The target is an archease domain-containing protein.

Target sequence: MRKNFEHTADIGIEIESPTLSEAFQEVSLSFSEIITGGSLPEVLTSKEVFLESDNLDSLLVDFLSYLIVLFDTDDFIAGSAKLEISKKNSFQIAGKLVGETYNQDKHGYGVEIKAISYHQLLVQEGPPAHLRVILDL

Starting nanobody, numbered sequentially along its chain: EVQLVESGGGVVQPGGSLRLSCAASGFTLSDYFMYWYRQAAGIERELIATILIMGSRIYVDSVKGRFTISRDNSENTMYLQMNSLRAEDTGLYYCARPVGPGSGLLYWGQGTLVTVSS

Predicted complex (target, then binder):
Amino acid sequence: MRKNFEHTADIGIEIESPTLSEAFQEVSLSFSEIITGGSLPEVLTSKEVFLESDNLDSLLVDFLSYLIVLFDTDDFIAGSAKLEISKKNSFQIAGKLVGETYNQDKHGYGVEIKAISYHQLLVQEGPPAHLRVILDL
Amino acid sequence: EVQLVESGGGVVQPGGSLRLSCAASGFTLSDYFMYWYRQAAGIERELIATILIMGSRIYVDSVKGRFTISRDNSENTMYLQMNSLRAEDTGLYYCARPVGPGSGLLYWGQGTLVTVSS
């Protein structure tokens, strides 16, 4: 389950999924929907994901930051994600995002995302997994 | 005023090492994604390394395992440790920061020259 909500000049993502890996997959799609105003792109090109962090809150922040980097540098928006979260000495997220180059005429327009807010940040492993994050616009 | 000043470039033999510095002023470095780009003669600038807000690091394949991006928040300085240098690593090295996330525009430094030759 994915939902987005507005908070003042910000937008929130809240996700509940059977697993944490699925929740991170869903947050990548919510990110794309915020940029496009609701549509998802075709799945044409892939981007690798590998990030590590000492805790899940930081992992989520850096994952969303990576999505922003991909958009800023490659105009990439994801339409599908196959991700796995694991823990050894640290938490890891690994896998692939598949999507395409954003085109406003094709995909529509929503909002620009400026930053990730720590206000109300929540990552619960579950089951079910639960994520909440606010994005500054 | 946002300023980025690279230093640490020079001439080095293949297999050698250099450490580049990017001194930032006018903003808090740890609040932003930071980039290293390089530019060989006649080629467009290439993104080679990224450090994310929480410290995760991302590299292009050609530098993975040889280069390490890092930062020192107390000195407001980012670094690029370059090991096992190759002739193809020769070029101008720039640090960069987004003007605003999602804008597609960057603040750039002036660049520091790295020459790898025997």

All structures and binding effects described here are computed predictions, not experimental measurements.

## Mutant 1

Might the nanobody mutant Y35->L/S56->K be expected to bind more poorly than the starting design, which is the initial reference?

Prediction: Yes, poorer binding is expected. In the reference, binder Y35 in CDR1 rests against target V69, while S56 in CDR2 hydrogen-bonds to target D62 and the backbone of E52. The mutant cannot be placed reliably on the target. A long lysine probably cannot reproduce serine's close-range bonds, though the pairing leaves the cause uncertain.

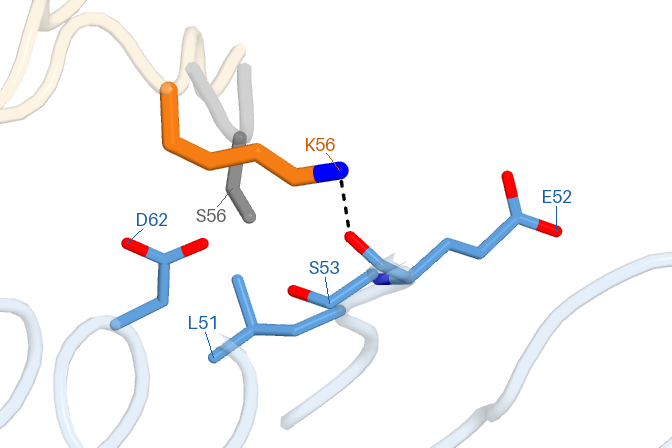
Binder S56->K, with the old side chain in gray, the new one in orange, and target L51, E52, S53 and D62 in blue. The close-ups each come from a single predicted structure, whose polar contacts are dashed; the discussion ignores those that don't recur across predictions.

## Mutant 2

Is L52->F a substitution I'd regret ordering?

Prediction: Probably; modelled binding gets worse. Binder L52 in CDR2 lies against D62, S65 and Y66 on a target helix. Phenylalanine gives no dependable bound structure, perhaps because its rigid ring needs more room than the helix surface offers. L52 stays.

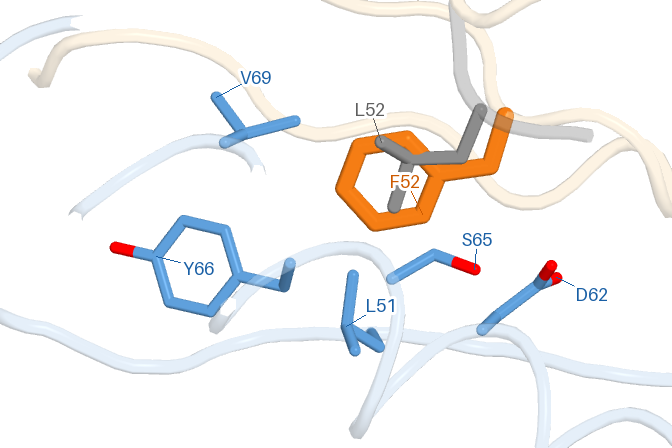
Binder L52->F beside target L51, D62, S65, Y66 and V69.

## Mutant 3

Does L52->I give the target a stronger partner than the reference?

Prediction: No, a weaker one is expected. Isoleucine matches leucine in size and hydrophobicity, yet the mutant's placement is uncertain. Branching closer to the backbone may spoil the fit against target D62, S65 and Y66, suggesting that shape matters here.

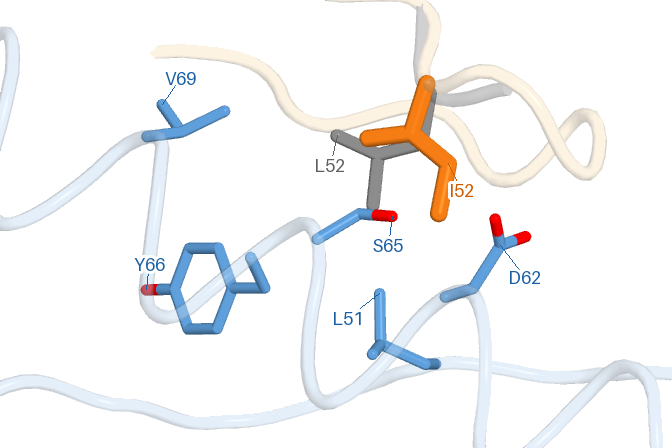
Binder L52->I, overlaid on the reference pose, near target D62, S65 and Y66.

## Mutant 4

Consider I53->L. Does it raise, lower or preserve binding?

Prediction: It raises computed binding. Binder I53 in CDR2 only grazes target D62, S65 and Y118. Leucine settles against target V61 and makes a backbone hydrogen bond to D62, while the backbone of binder S103 gains one to target D72. Moving the branch outward may let the loop sit closer. This mutant becomes the reference.

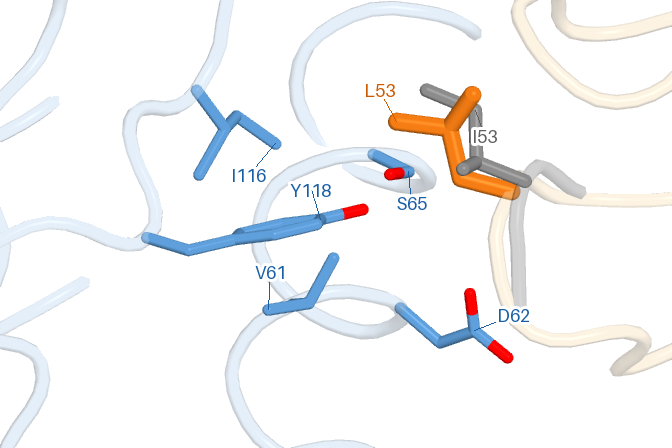
Binder I53->L among target V61, D62, S65, I116 and Y118.

## Mutant 5

What binding outcome is expected for G55->L/G100->A?

Prediction: Likely impaired relative to the reference. Binder position 55 in CDR2 skims target D62 with either residue, and position 100 in CDR3 loses only a faint contact with target D72. The contacts do not explain the decline, though either loop may need glycine's backbone freedom. Both glycines stay.

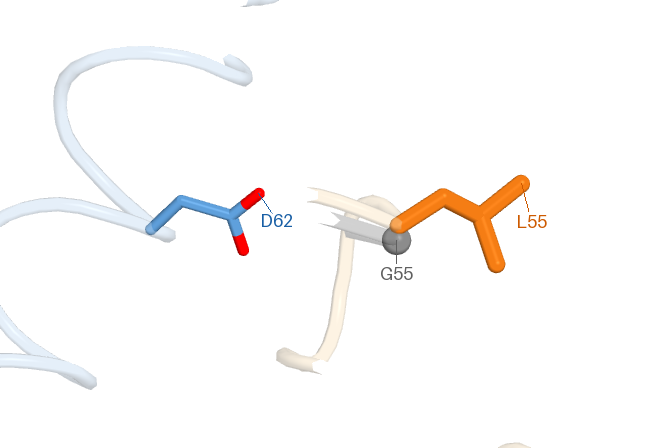
Binder G55->L beside target D62.

## Mutant 6

Might P101->F/G102->L be expected to bind more poorly?

Prediction: No; it should bind better. In CDR3, binder P101 contacts only target K114, whereas F101 also reaches I68, I113 and A115 and forms a backbone-to-backbone hydrogen bond with I113. Binder L102 keeps glycine's backbone bond to target D72 and adds packing against F31, I35, I68, F71 and I113.

In CDR2, binder L53 now meets target S65, and the G55 backbone bonds to target D62. Burying more hydrophobic surface plausibly explains the gain, though neither substitution can take sole credit. Both enter the reference.

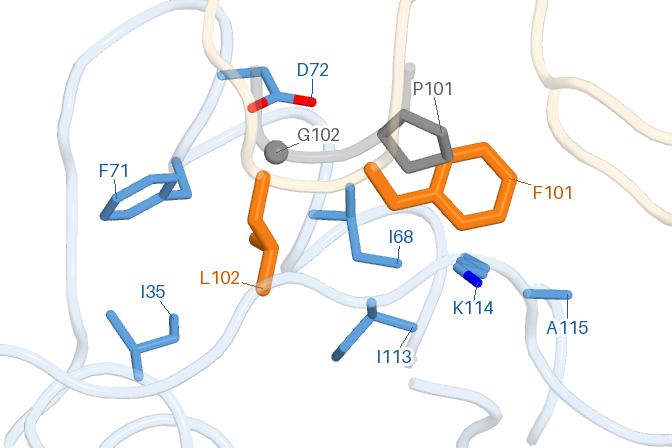
Binder P101->F/G102->L with target I35, I68, F71, D72, I113, K114 and A115.

## Mutant 7

Would I regret ordering S56->I/L102->V?

Prediction: Probably; modelled binding gets far worse. No reliable complex emerges. Isoleucine lacks the hydroxyl that binder S56 offers target E52 and D62, and valine has less reach than leucine toward the hydrophobic patch around target F31. Either loss could contribute, and neither substitution is kept.

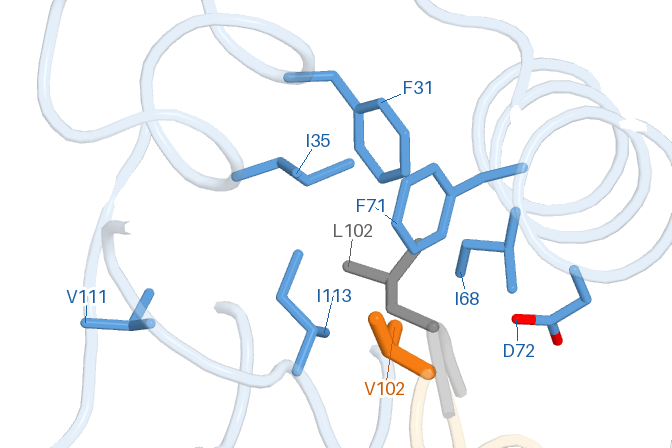
Binder L102->V near target F31, I35, I68, F71 and I113.

## Mutant 8

Does F101->M give the target a stronger partner?

Prediction: No, a roughly equivalent one is expected. Methionine covers the same target residues, I68, I113, K114 and A115, although the backbone bond to I113 disappears. A sizeable nonpolar side chain seems sufficient, with or without a ring. The reference retains F101.

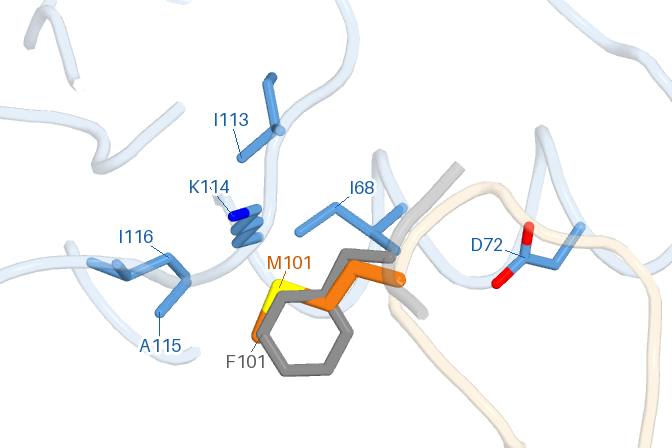
Binder F101->M beside target I68, I113, K114 and A115.

## Mutant 9

Consider M54->H/S56->K. Does it raise, lower or preserve binding?

Prediction: It lowers computed binding sharply. Binder M54 in CDR2 normally lies against target S58, V61, D62 and Y118, but this mutant has no trustworthy placement. Histidine is more polar and less pliable than methionine. Both mutants carrying K56 fare poorly, hinting that a positive charge near target D62 cannot replace serine's bonds, although K56 is never tested alone.

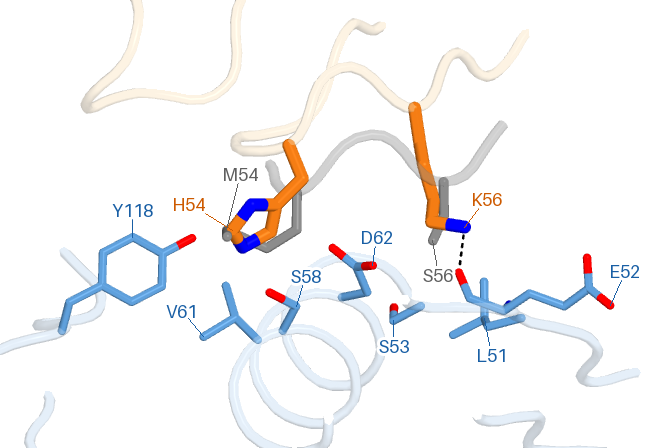
Binder M54->H/S56->K with target E52, S58, V61, D62 and Y118.

## Mutant 10

What binding outcome is expected for L106->F?

Prediction: Likely improved relative to the reference. Binder L106 in CDR3 makes no lasting contact, whereas phenylalanine leans against target D72. Binder S103 also gains contact with target E112. The broader ring may span a gap that leucine leaves open. F106 is carried forward.

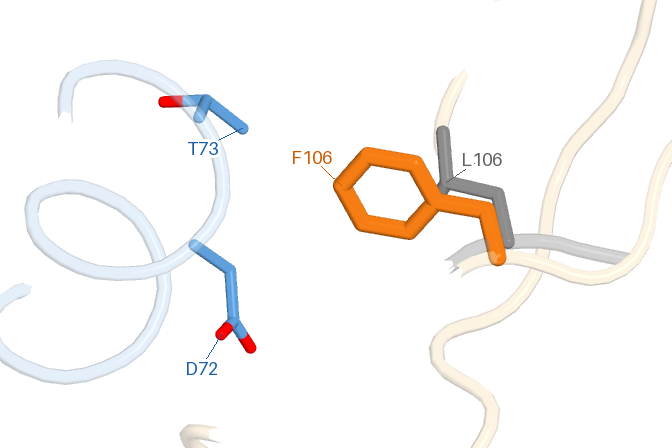
Binder L106->F beside target D72 and T73.

## Mutant 11

Might L52->Y/G100->K be expected to bind more poorly?

Prediction: Yes, much poorer binding is expected. The bound arrangement becomes uncertain. Tyrosine may crowd the target helix where binder L52 fits, as suspected for phenylalanine. Lysine adds bulk and charge where binder G100 just brushes target D72, E112 and I113. Their effects cannot be separated.

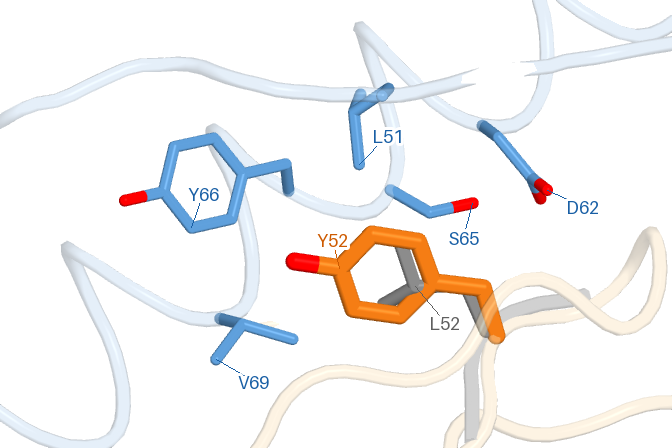
Binder L52->Y, overlaid on the reference pose, near target D62, S65 and Y66.

## Mutant 12

Is M54->F/L102->G an order I'd regret?

Prediction: Probably; modelled binding falls steeply. Binder F54 keeps methionine's contacts, but G102 retains only the backbone bond to target D72, giving up F31, I35, I68, F71, V111 and I113. Binder L53 and S103 also lose some packing. Uncovering the hydrophobic patch is the likelier cause, although F54 may carry its own cost.

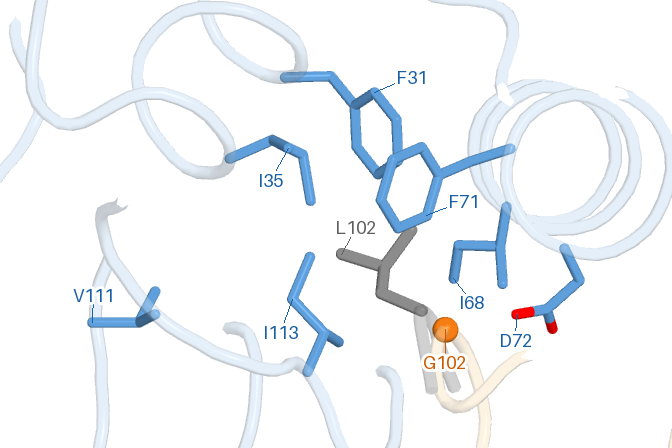
Binder L102->G with target F31, I35, I68, F71, V111 and I113.

## Mutant 13

Does L53->F give the target a stronger partner?

Prediction: No, a far weaker one is expected. Phenylalanine still touches target V61 but loses S65 and the backbone bond to D62. In CDR3, binder F101 parts from target I113, and binder L102 from target V111. The ring may be wedging the nanobody out of position, disturbing both loops.

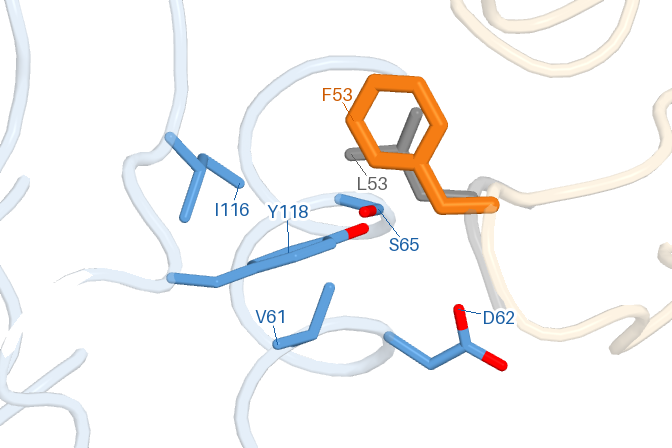
Binder L53->F among target V61, D62, S65, I116 and Y118.

## Mutant 14

Consider L53->N/L102->M. Does it raise, lower or preserve binding?

Prediction: It greatly lowers computed binding. Polar N53 makes only glancing contacts, while M102 keeps much of the hydrophobic patch but misses target V111 and I113. Binder F101 also loses target I113, and binder S103 its bond to target D72. Both loops appear less well seated, with each substitution's share unknown.

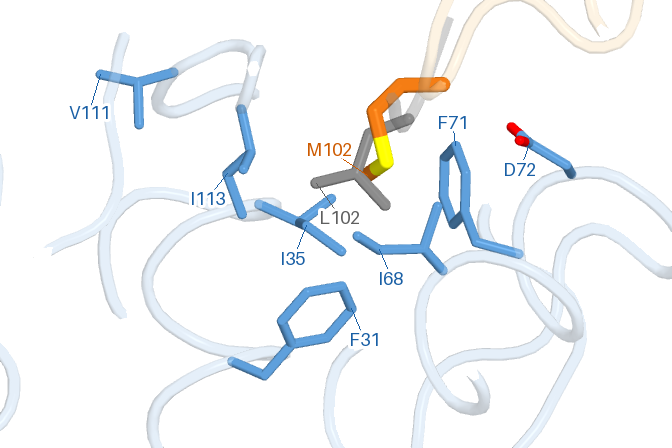
Binder L102->M near target F31, I35, I68, F71, V111 and I113.

## Mutant 15

What binding outcome is expected for L102->V/F106->H?

Prediction: Likely severely impaired relative to the reference. Binder V102 leaves the hydrophobic patch for target E112, and positions 102 and 103 lose their backbone bonds to target D72. Binder H106 and Y35 form new hydrogen bonds to D72, but these apparently cannot make up for what is lost.

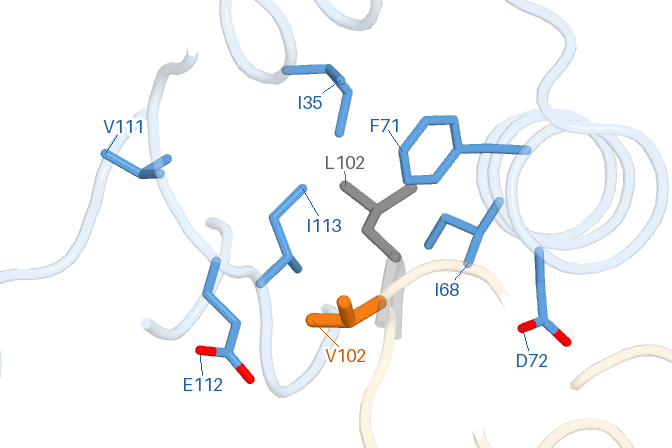
Binder L102->V with target I35, I68, F71, D72 and E112.

## Mutant 16

Might L102->V alone be expected to bind more poorly?

Prediction: Yes, far poorer binding is expected. Valine keeps target I35, F71 and the backbone bond to D72, and picks up E112, but loses F31, I68, V111 and I113. This substitution is thus enough for a large decline, probably because valine is too short to fill the patch. L102 stays.

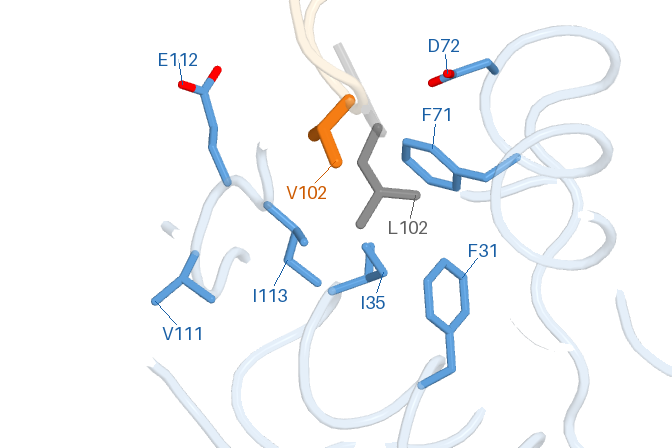
Binder L102->V beside target F31, I35, F71, E112 and I113.

## Mutant 17

Would I regret ordering Y35->L/G104->L?

Prediction: No, it improves modelled binding. Binder L104 in CDR3 preserves glycine's backbone bond to target D72 and adds packing against F71 and D72. Binder L35 only grazes target T73, where tyrosine rested on both V69 and T73. Elsewhere, binder L52 gains target L51, and binder F33 loses target S65. The added CDR3 packing plausibly outweighs the CDR1 losses, though neither substitution is tested alone. Both are kept.

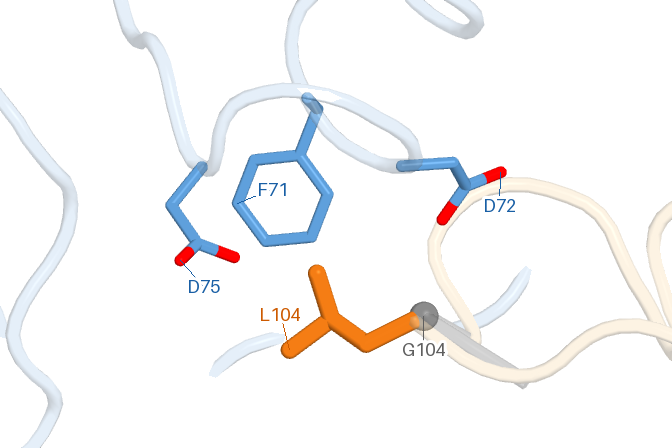
Binder G104->L beside target F71, D72 and D75.

## What the predictions favor

The best design overall is mutant 17, which carries Y35->L/I53->L/P101->F/G102->L/G104->L/L106->F and is predicted to bind far better than the start.

Its sequence: EVQLVESGGGVVQPGGSLRLSCAASGFTLSDYFMLWYRQAAGIERELIATILLMGSRIYVDSVKGRFTISRDNSENTMYLQMNSLRAEDTGLYYCARPVGFLSLLFYWGQGTLVTVSS

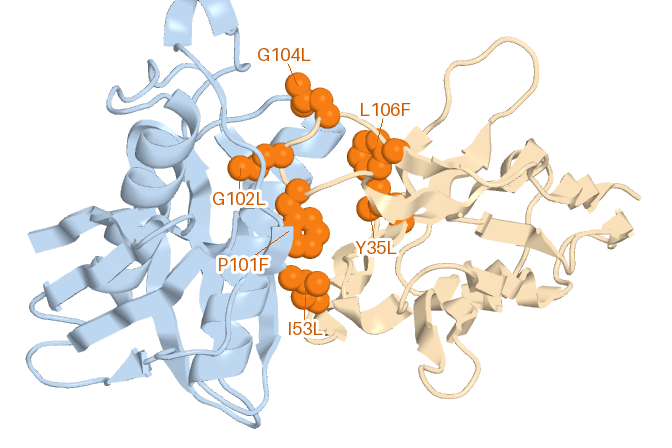
The whole final complex, with the target pale blue, the binder pale orange and side chains that differ from the start as orange spheres.

The predictions favor closely fitted hydrophobic side chains around hydrogen bonds to two target aspartates, D62 and D72. In binder CDR2, the backbone of residues 53 to 56 engages target D62. This loop does best with leucine at 52 and 53, and with flexible M54 and small, polar S56 retained. Binder F33, L47, T50 and I58 supply surrounding packing.

In CDR3, the backbone of residues 102 to 104 engages target D72, while L102 fills the patch formed by target F31, I35, I68, F71, V111 and I113. The favored neighbors are phenylalanine or methionine at 101, phenylalanine at 106 and, tested only alongside L35, leucine at 104.

The predictions argue against aromatic rings or isoleucine at binder positions 52 and 53, and against shorter side chains at 102. On the weaker evidence of paired substitutions, they also discourage replacing S56 or the glycines at 55 and 100.